# Side-chain changes in a helical minibinder against a Micromonospora head-to-tail stopper

The starting design is a 70-residue minibinder that lays two helices across the strands and adjoining loops of its target, the head-to-tail stopper from Micromonospora.

Target sequence: MRYPDTVTVLRQTTADEYGNPGSGPHAPAGTWPGFLTGETVFAPPDADVQRGDRLVIGADTYDVEGDPARLRSPSRTVLTRVAVRLRRR

Starting binder sequence: SDDDDVDELKEILEELEEQIEILERAIKELSSRSGDSDDAEDRLELLEEILKALEEAKDEVKEEIEKKKS

A model of the two together, with the target as the first chain:
């Protein structure tokens, strides 16, 4: 399956410069193929997207809402589904 | 246990059914605009490919549930 979009994952660092956990800046964590449609991003089953990530797609940045879902069957994981919200500047 | 397995399979089935419904609406909306651009046509083709994959997954889940009930 050929995904048309390029998804750059930004992940919040575990601590800021002062040691406050979960408060660090988001930093690049990888790039994955994906497909943005509406408020959903479809990605390969092995796409490493997590709660709290931000996704950069084209000129826009999105917040990941909730936990990404792995849509699966008994024989395989079919894809990763990510609910997103557009960040306004 | 088999009961826990069936419960997990039903959860998977519900997720698949929900996503299939969303995809069907998206395909219908995009299809009404087919021919606007090559990009829109490519995206429609991908949505249909995803839908087919999820429907196949749904069929697998249903078969597995029936096997565990027999």
């Amino acid at each position: 399956m050929r995904y048309p979009d390029t998804v750059t994952v930004l992940r919040q660092t575990t601590a800021d410069e002062y040691g406050n956990p979960g408060s660090g800046p988001h930093a690049p964590a990888g790039t994955w193929p994906g497909f943005l449609t509406g408020e959903t991003v479809f990605a390969p089953p092995d796409a490493d997207v997590q709660r709290g990530d931000r996704l950069v797609i084209g000129a826009d940045t999105y917040d990941v809402e909730g936990d990404p879902a792995r849509l699966r069957s008994p024989s395989r994981t079919v894809l990763t589904r990510v609910a997103v919200r557009l960040r306004r500047r | 246990s088999d009961d826990d397995d069936v419960d997990e399979l039903k959860e998977i089935l519900e997720e698949l059914e929900e996503q299939i419904e969303i995809l069907e609406r998206a395909i219908k909306e995009l299809s009404s605009r087919s021919g606007d651009s090559d990009d829109a046509e490519d995206r429609l083709e991908l949505l249909e490919e995803i839908l087919k994959a999820l429907e196949e997954a749904k069929d697998e889940v249903k078969e597995e549930i029936e096997k565990k009930k027999s």

The binder's first helix runs past target Arg72, Leu71, Arg81 and Phe42. Its second brings Leu46, Leu47, Ile50 and Leu54 against a hydrophobic surface that includes target Met1, Phe35, Phe42, Leu71 and Leu79, then continues toward target Ser73, Pro74 and Ser75.

All structures and binding outcomes here are computed, not measured. Every change is made to the binder, and each design is built on and compared with the running best.

## Design 1: E60R

Glu60, on the second helix, hydrogen-bonds to target Ser73 and Ser75. Arginine in its place is predicted to weaken binding greatly, and no reliable pose emerges. A positive charge may be unwelcome near target Arg76.

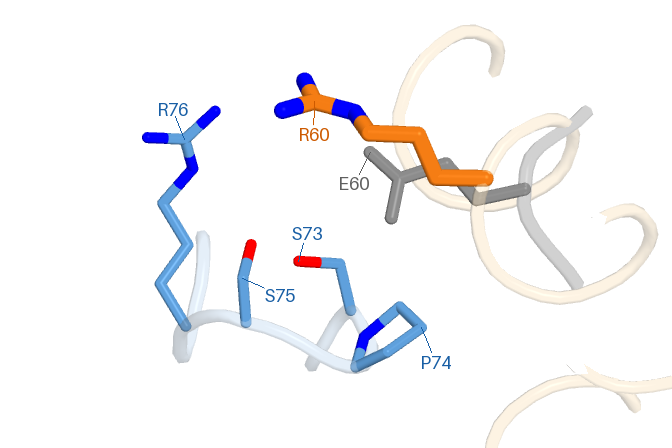
E60R beside target Ser73, Pro74, Ser75 and Arg76, with the old side chain gray, the new one orange and target residues blue. The close-ups each come from a single predicted structure, whose polar contacts are dashed; the discussion ignores those that don't recur across predictions.

## Design 2: I12D

Ile12, on the first helix, rests against target Arg72. Aspartate here is predicted to strengthen binding, and this design becomes the running best. Asp12 keeps the contact, and its negative charge probably complements arginine better than a hydrocarbon does.

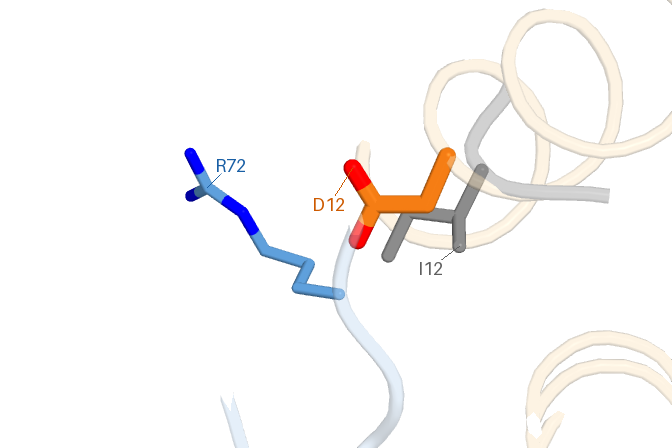
I12D beside target Arg72.

## Design 3: L47R/E60D

Leu47 lies on target Phe35, and Glu60 bonds to the two target serines. Changing both leaves predicted binding about the same, so neither change is kept. Arg47 retains Phe35 and hydrogen-bonds to target Thr37, while the shorter Asp60 gives up the serines and touches Pro74. Gains and losses may cancel.

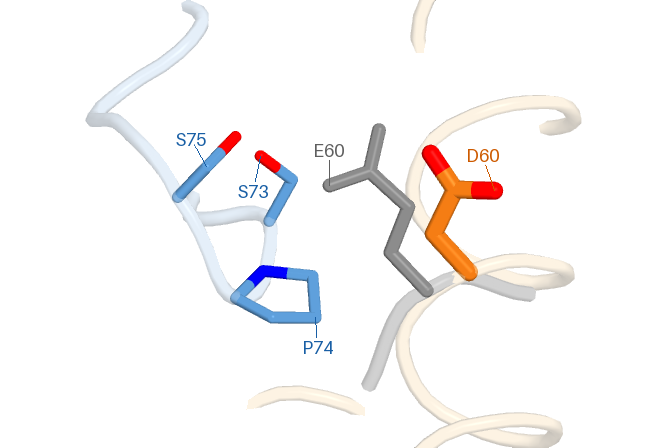
E60D near target Ser73, Pro74 and Ser75.

## Design 4: L16F

Leu16, on the first helix, only grazes target Leu71 and Arg72. Phenylalanine is predicted to weaken binding and is dropped. The ring presses on both residues, but binder Asp12 loses Arg72 and binder Leu54 loses Leu71, suggesting that the new contacts displace more useful ones.

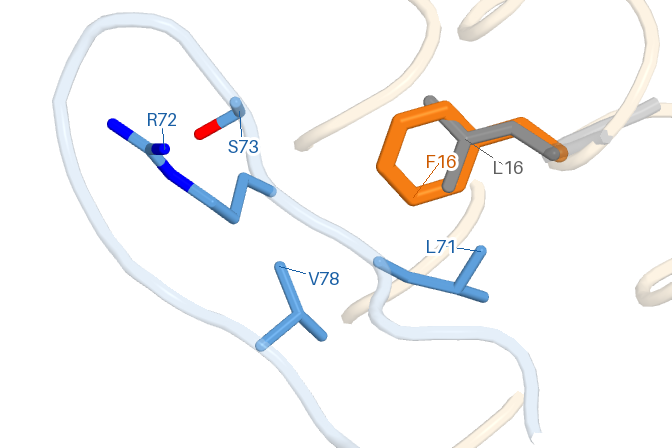
L16F among target Leu71, Arg72, Ser73 and Val78.

## Design 5: A57I

Ala57, on the second helix, sits just within reach of target Arg72, Ser73 and Val78. With isoleucine, predicted binding weakens, so alanine stays. Ile57 meets all three while binder Leu54 leaves Val78; the branched side chain may hold the helix away from the surface.

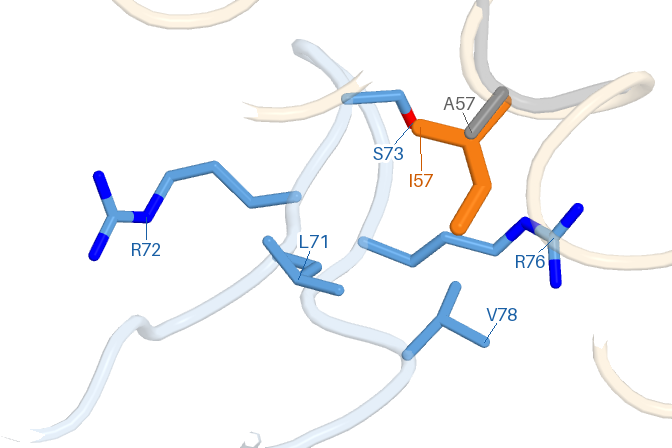
A57I near target Arg72, Ser73 and Val78.

## Design 6: L16M/R43F

Leu16 skims target Leu71 and Arg72, while Arg43, on the second helix, lies on target Phe35 and hydrogen-bonds to the backbone of Leu36. The pair of changes is predicted to weaken binding sharply, leaving no dependable pose. Phenylalanine cannot make that hydrogen bond, although this design cannot apportion the loss between the two changes.

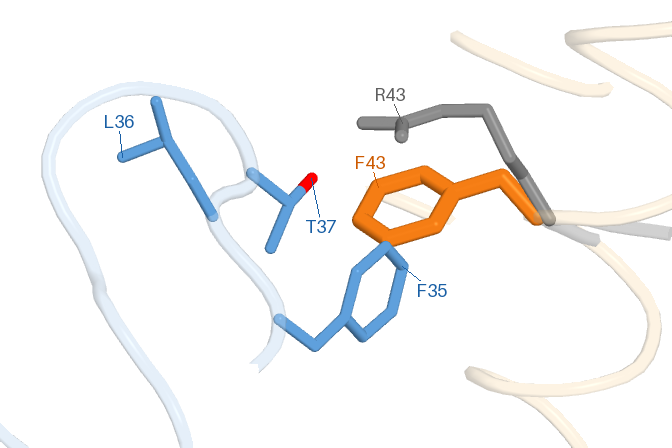
R43F, overlaid on the earlier design's pose, near target Phe35, Leu36 and Thr37.

## Design 7: E49F

Glu49, on the second helix, makes slight contact with target Met1. Phenylalanine here is predicted to weaken binding, and the glutamate remains. The ring settles against Met1, normally a favorable pairing, so the contacts do not explain the result.

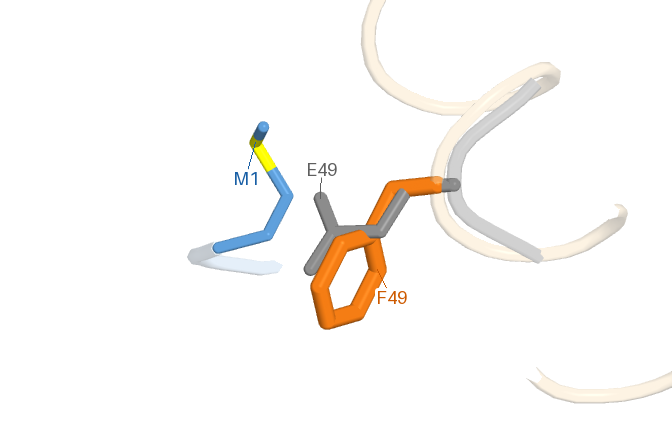
E49F beside target Met1.

## Design 8: E60M

Methionine replaces Glu60, the hydrogen-bond partner of target Ser73 and Ser75. Predicted binding hardly moves, and the change is not adopted. Met60 lies against Ser73 and Pro74, so nonpolar contact can apparently stand in for the hydrogen bonds.

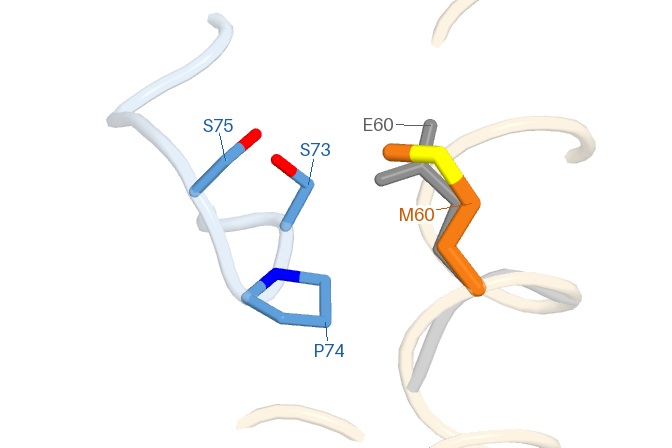
E60M beside target Ser73, Pro74 and Ser75.

## Design 9: E8A

Glu8, on the first helix, forms a salt bridge with target Arg72 in the starting design but only brushes it in the running best. Alanine leaves predicted binding essentially unchanged and is not kept. Ala8 has no lasting target contact, suggesting that this position now contributes little.

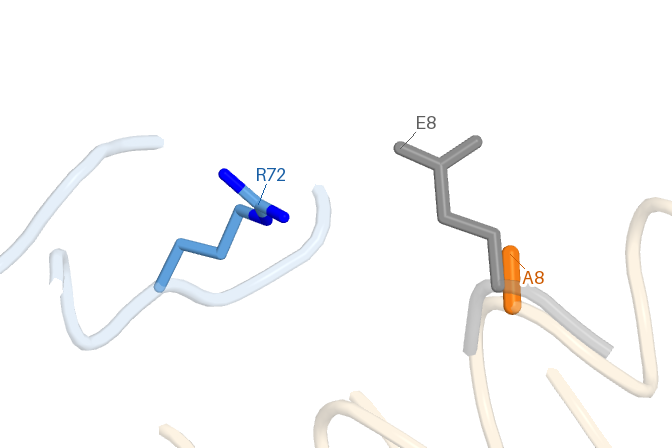
E8A near target Arg72.

## Design 10: L16M

Leu16, at the fringe of target Leu71 and Arg72, becomes methionine on its own. This is predicted to weaken binding and is set aside. Met16 reaches Arg72 and Ser73 while binder Leu54 loses target Leu79, again hinting at disturbed packing. The loss is smaller than in design 6, so R43F probably added to that one.

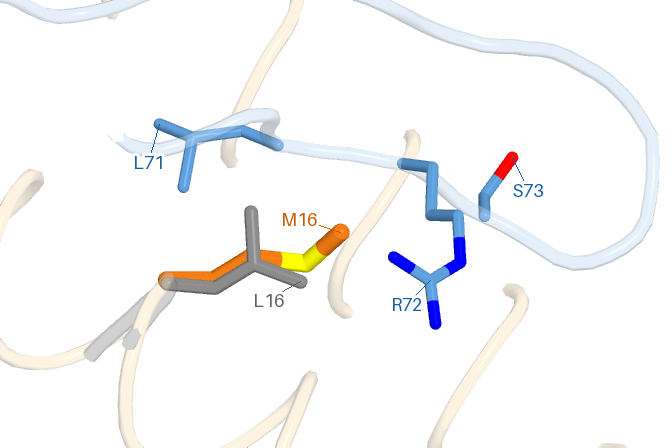
L16M near target Leu71, Arg72 and Ser73.

## Design 11: E15L

Glu15, on the first helix, contacts target Ala69 and Leu71 and forms a salt bridge with Arg81. Leucine is predicted to strengthen binding greatly, giving a new running best. Leu15 touches target Arg70, Leu71 and Arg81 only lightly, so added contact does not explain the gain. It may avoid the cost of partly burying a charge, or stabilize the helix.

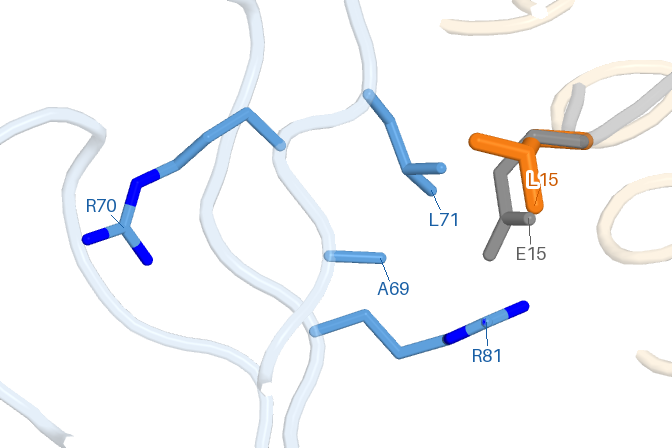
E15L among target Ala69, Arg70, Leu71 and Arg81.

## Design 12: D12L

In the running best, Asp12 both rests on target Arg72 and forms a salt bridge with it. A large weakening of binding is predicted for leucine, so aspartate stays. Leu12 keeps the contact without the charge pairing, which, alongside design 2, points to the value of an acid here.

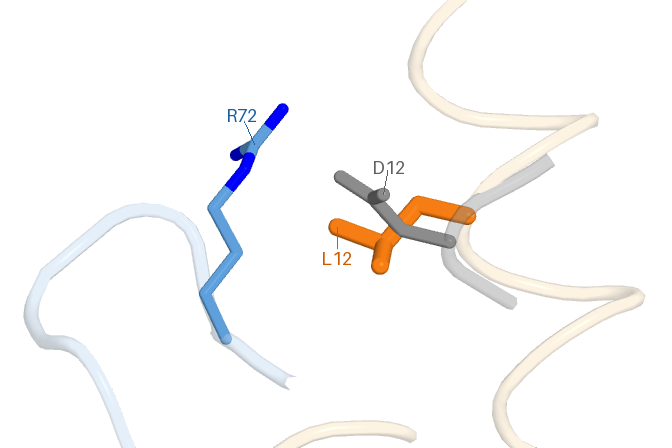
D12L beside target Arg72.

## Design 13: A26Q/I50Y

Ala26, on the first helix, has no persistent target contact, whereas Ile50 sits among target Met1, Phe35, Phe42 and Leu79. Together the changes are predicted to strengthen binding, and both enter the running best. Gln26 hydrogen-bonds to target Thr37, and Tyr50 keeps all four hydrophobic partners while bonding to the backbone of target Arg2. Either addition could account for the gain.

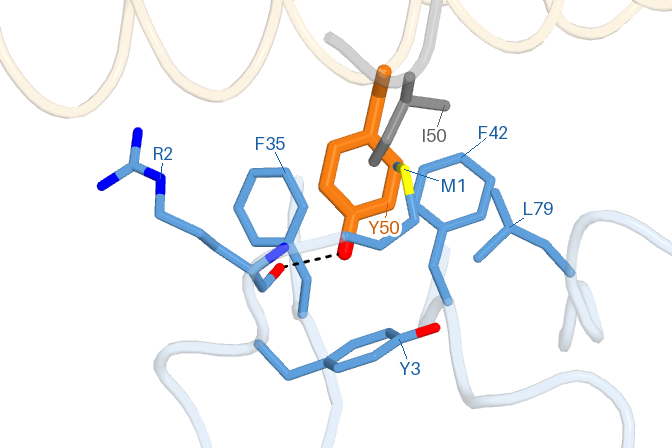
I50Y near target Met1, Arg2, Phe35, Phe42 and Leu79.

## Design 14: D12M/D36T

Asp12 pairs with target Arg72, while Asp36 lies in a binder loop without regular target contact. Replacing both is predicted to weaken binding, and neither change is retained. Met12 shifts to target Ser73, and Thr36 remains clear of the target. The lost charge pairing is the likelier cause.

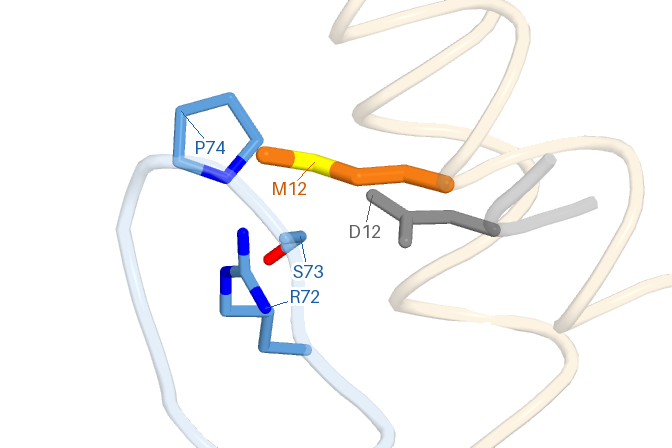
D12M near target Arg72, Ser73 and Pro74.

## Design 15: V61T

Val61, on the second helix, rests on target Ser73. Threonine makes no appreciable difference to predicted binding, so valine stays. Thr61 lightly meets target Arg72, Ser73 and Pro74, and this edge of the interface seems to tolerate a polar group of similar shape.

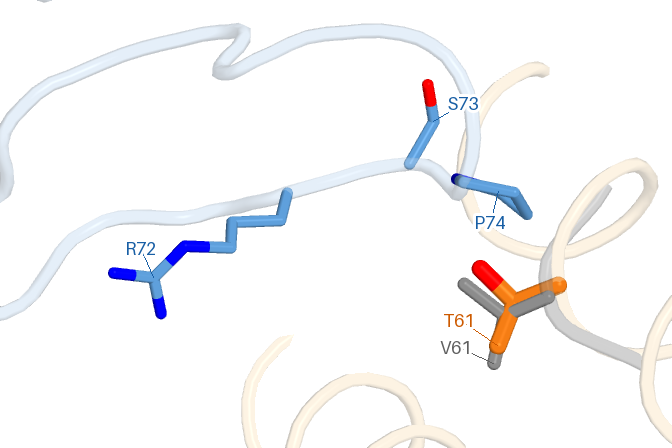
V61T near target Arg72, Ser73 and Pro74.

## Design 16: A53T

Ala53, on the second helix, touches target Met1. Predicted binding holds steady with threonine, which is not carried forward. Thr53 keeps that contact, suggesting room for a slightly larger residue. Binder Asp12 loses its salt bridge here, a caution that acid near target Arg72 may matter more than one exact geometry.

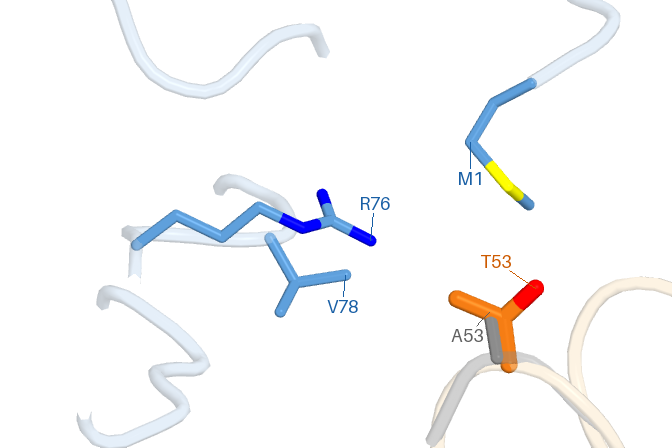
A53T near target Met1, Arg76 and Val78.

## Design 17: L16D/A53G

Leu16 borders target Leu71 and Arg72, and Ala53 lies on target Met1. The combination is predicted to weaken binding and is discarded. Asp16 hydrogen-bonds to the Arg72 backbone, but Gly53 scarcely reaches Met1 and binder Glu60 loses both target serines. Aspartate and glycine each favor helices less than the residues they replace, so either could be responsible.

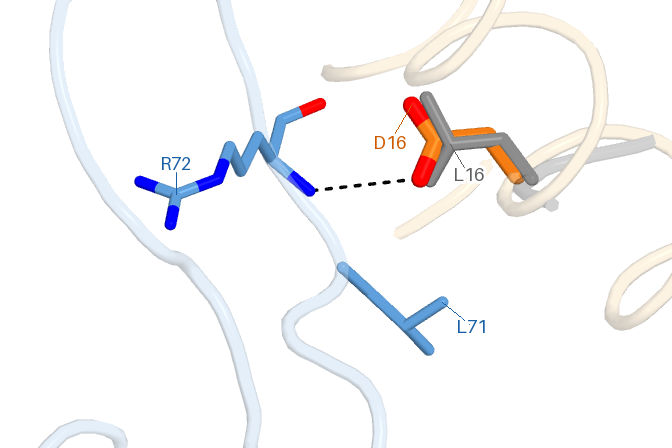
L16D beside target Leu71 and Arg72.

## Design 18: Q19S/Y50I

Gln19, on the first helix, lies against target Phe42, Leu71 and Arg81, while Tyr50 covers the hydrophobic patch and bonds to the target Arg2 backbone. Predicted binding is much the same after both changes, and the running best stands. Ile50 keeps the patch without that bond, while Ser19 hydrogen-bonds to Arg81 and binder Glu18 gains a salt bridge there. Either tyrosine adds little or these new interactions compensate.

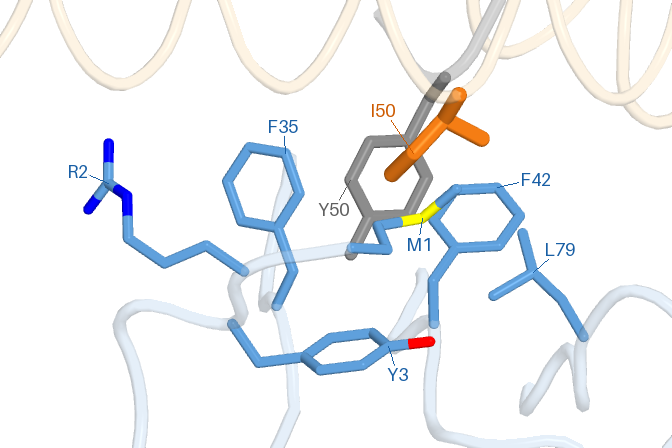
Y50I near target Met1, Arg2, Phe35, Phe42 and Leu79.

## Design 19: D36T

Asp36, in the binder loop and without a stable target partner, now becomes threonine alone. Predicted binding is unaffected, and the change is not kept. Thr36 also makes no lasting contact, which supports attributing the loss in design 14 to D12M.

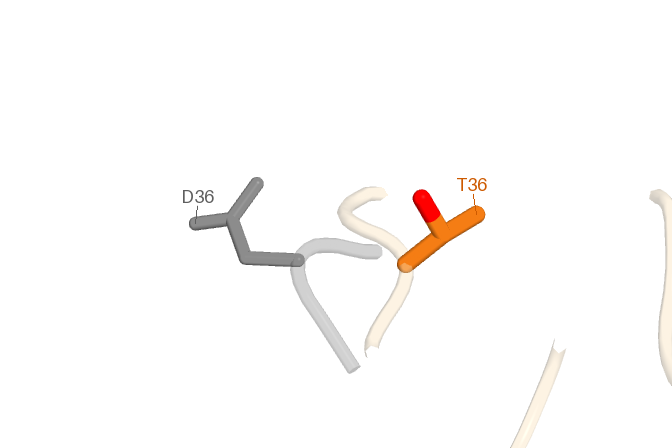
D36T, with no target residue near enough to be drawn.

## The final design and what the target favors

The best design overall is design 13, carrying I12D/E15L/A26Q/I50Y. It is predicted to bind far more strongly than the starting design, and its interface is modelled with confidence.

Final binder sequence: SDDDDVDELKEDLELLEEQIEILERQIKELSSRSGDSDDAEDRLELLEEYLKALEEAKDEVKEEIEKKKS

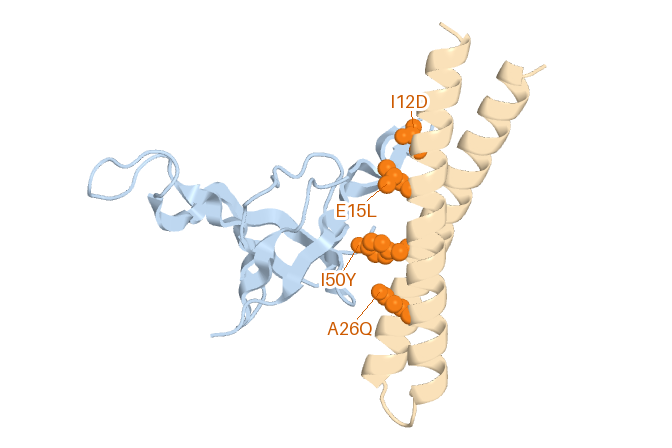
The final complex, with the target pale blue, the binder pale orange and side chains that differ from the start as orange spheres.

The predictions favor a hydrophobic center, with binder Leu23, Leu46, Leu47, Tyr50 and Leu54 covering target Met1, Phe35, Phe42, Leu71 and Leu79. Position 50 accommodates tyrosine or isoleucine in the combinations tried. The clearest preferences are on the first helix: aspartate at 12, facing target Arg72, and leucine over glutamate at 15, beside target Leu71. Binder Gln26 and Arg43 supply hydrogen bonds to target Thr37 and the Leu36 backbone, though neither is tested alone. Binder positions 8, 36, 53 and 61 tolerate modest changes, and 60 accepts an acid or methionine.

The predictions argue against hydrophobic residues at binder position 12, arginine at 60, phenylalanine at 49, isoleucine at 57 and replacing Leu16. Around this interface, they favor suitable charge and undisturbed packing over extra bulk that merely touches more of the target.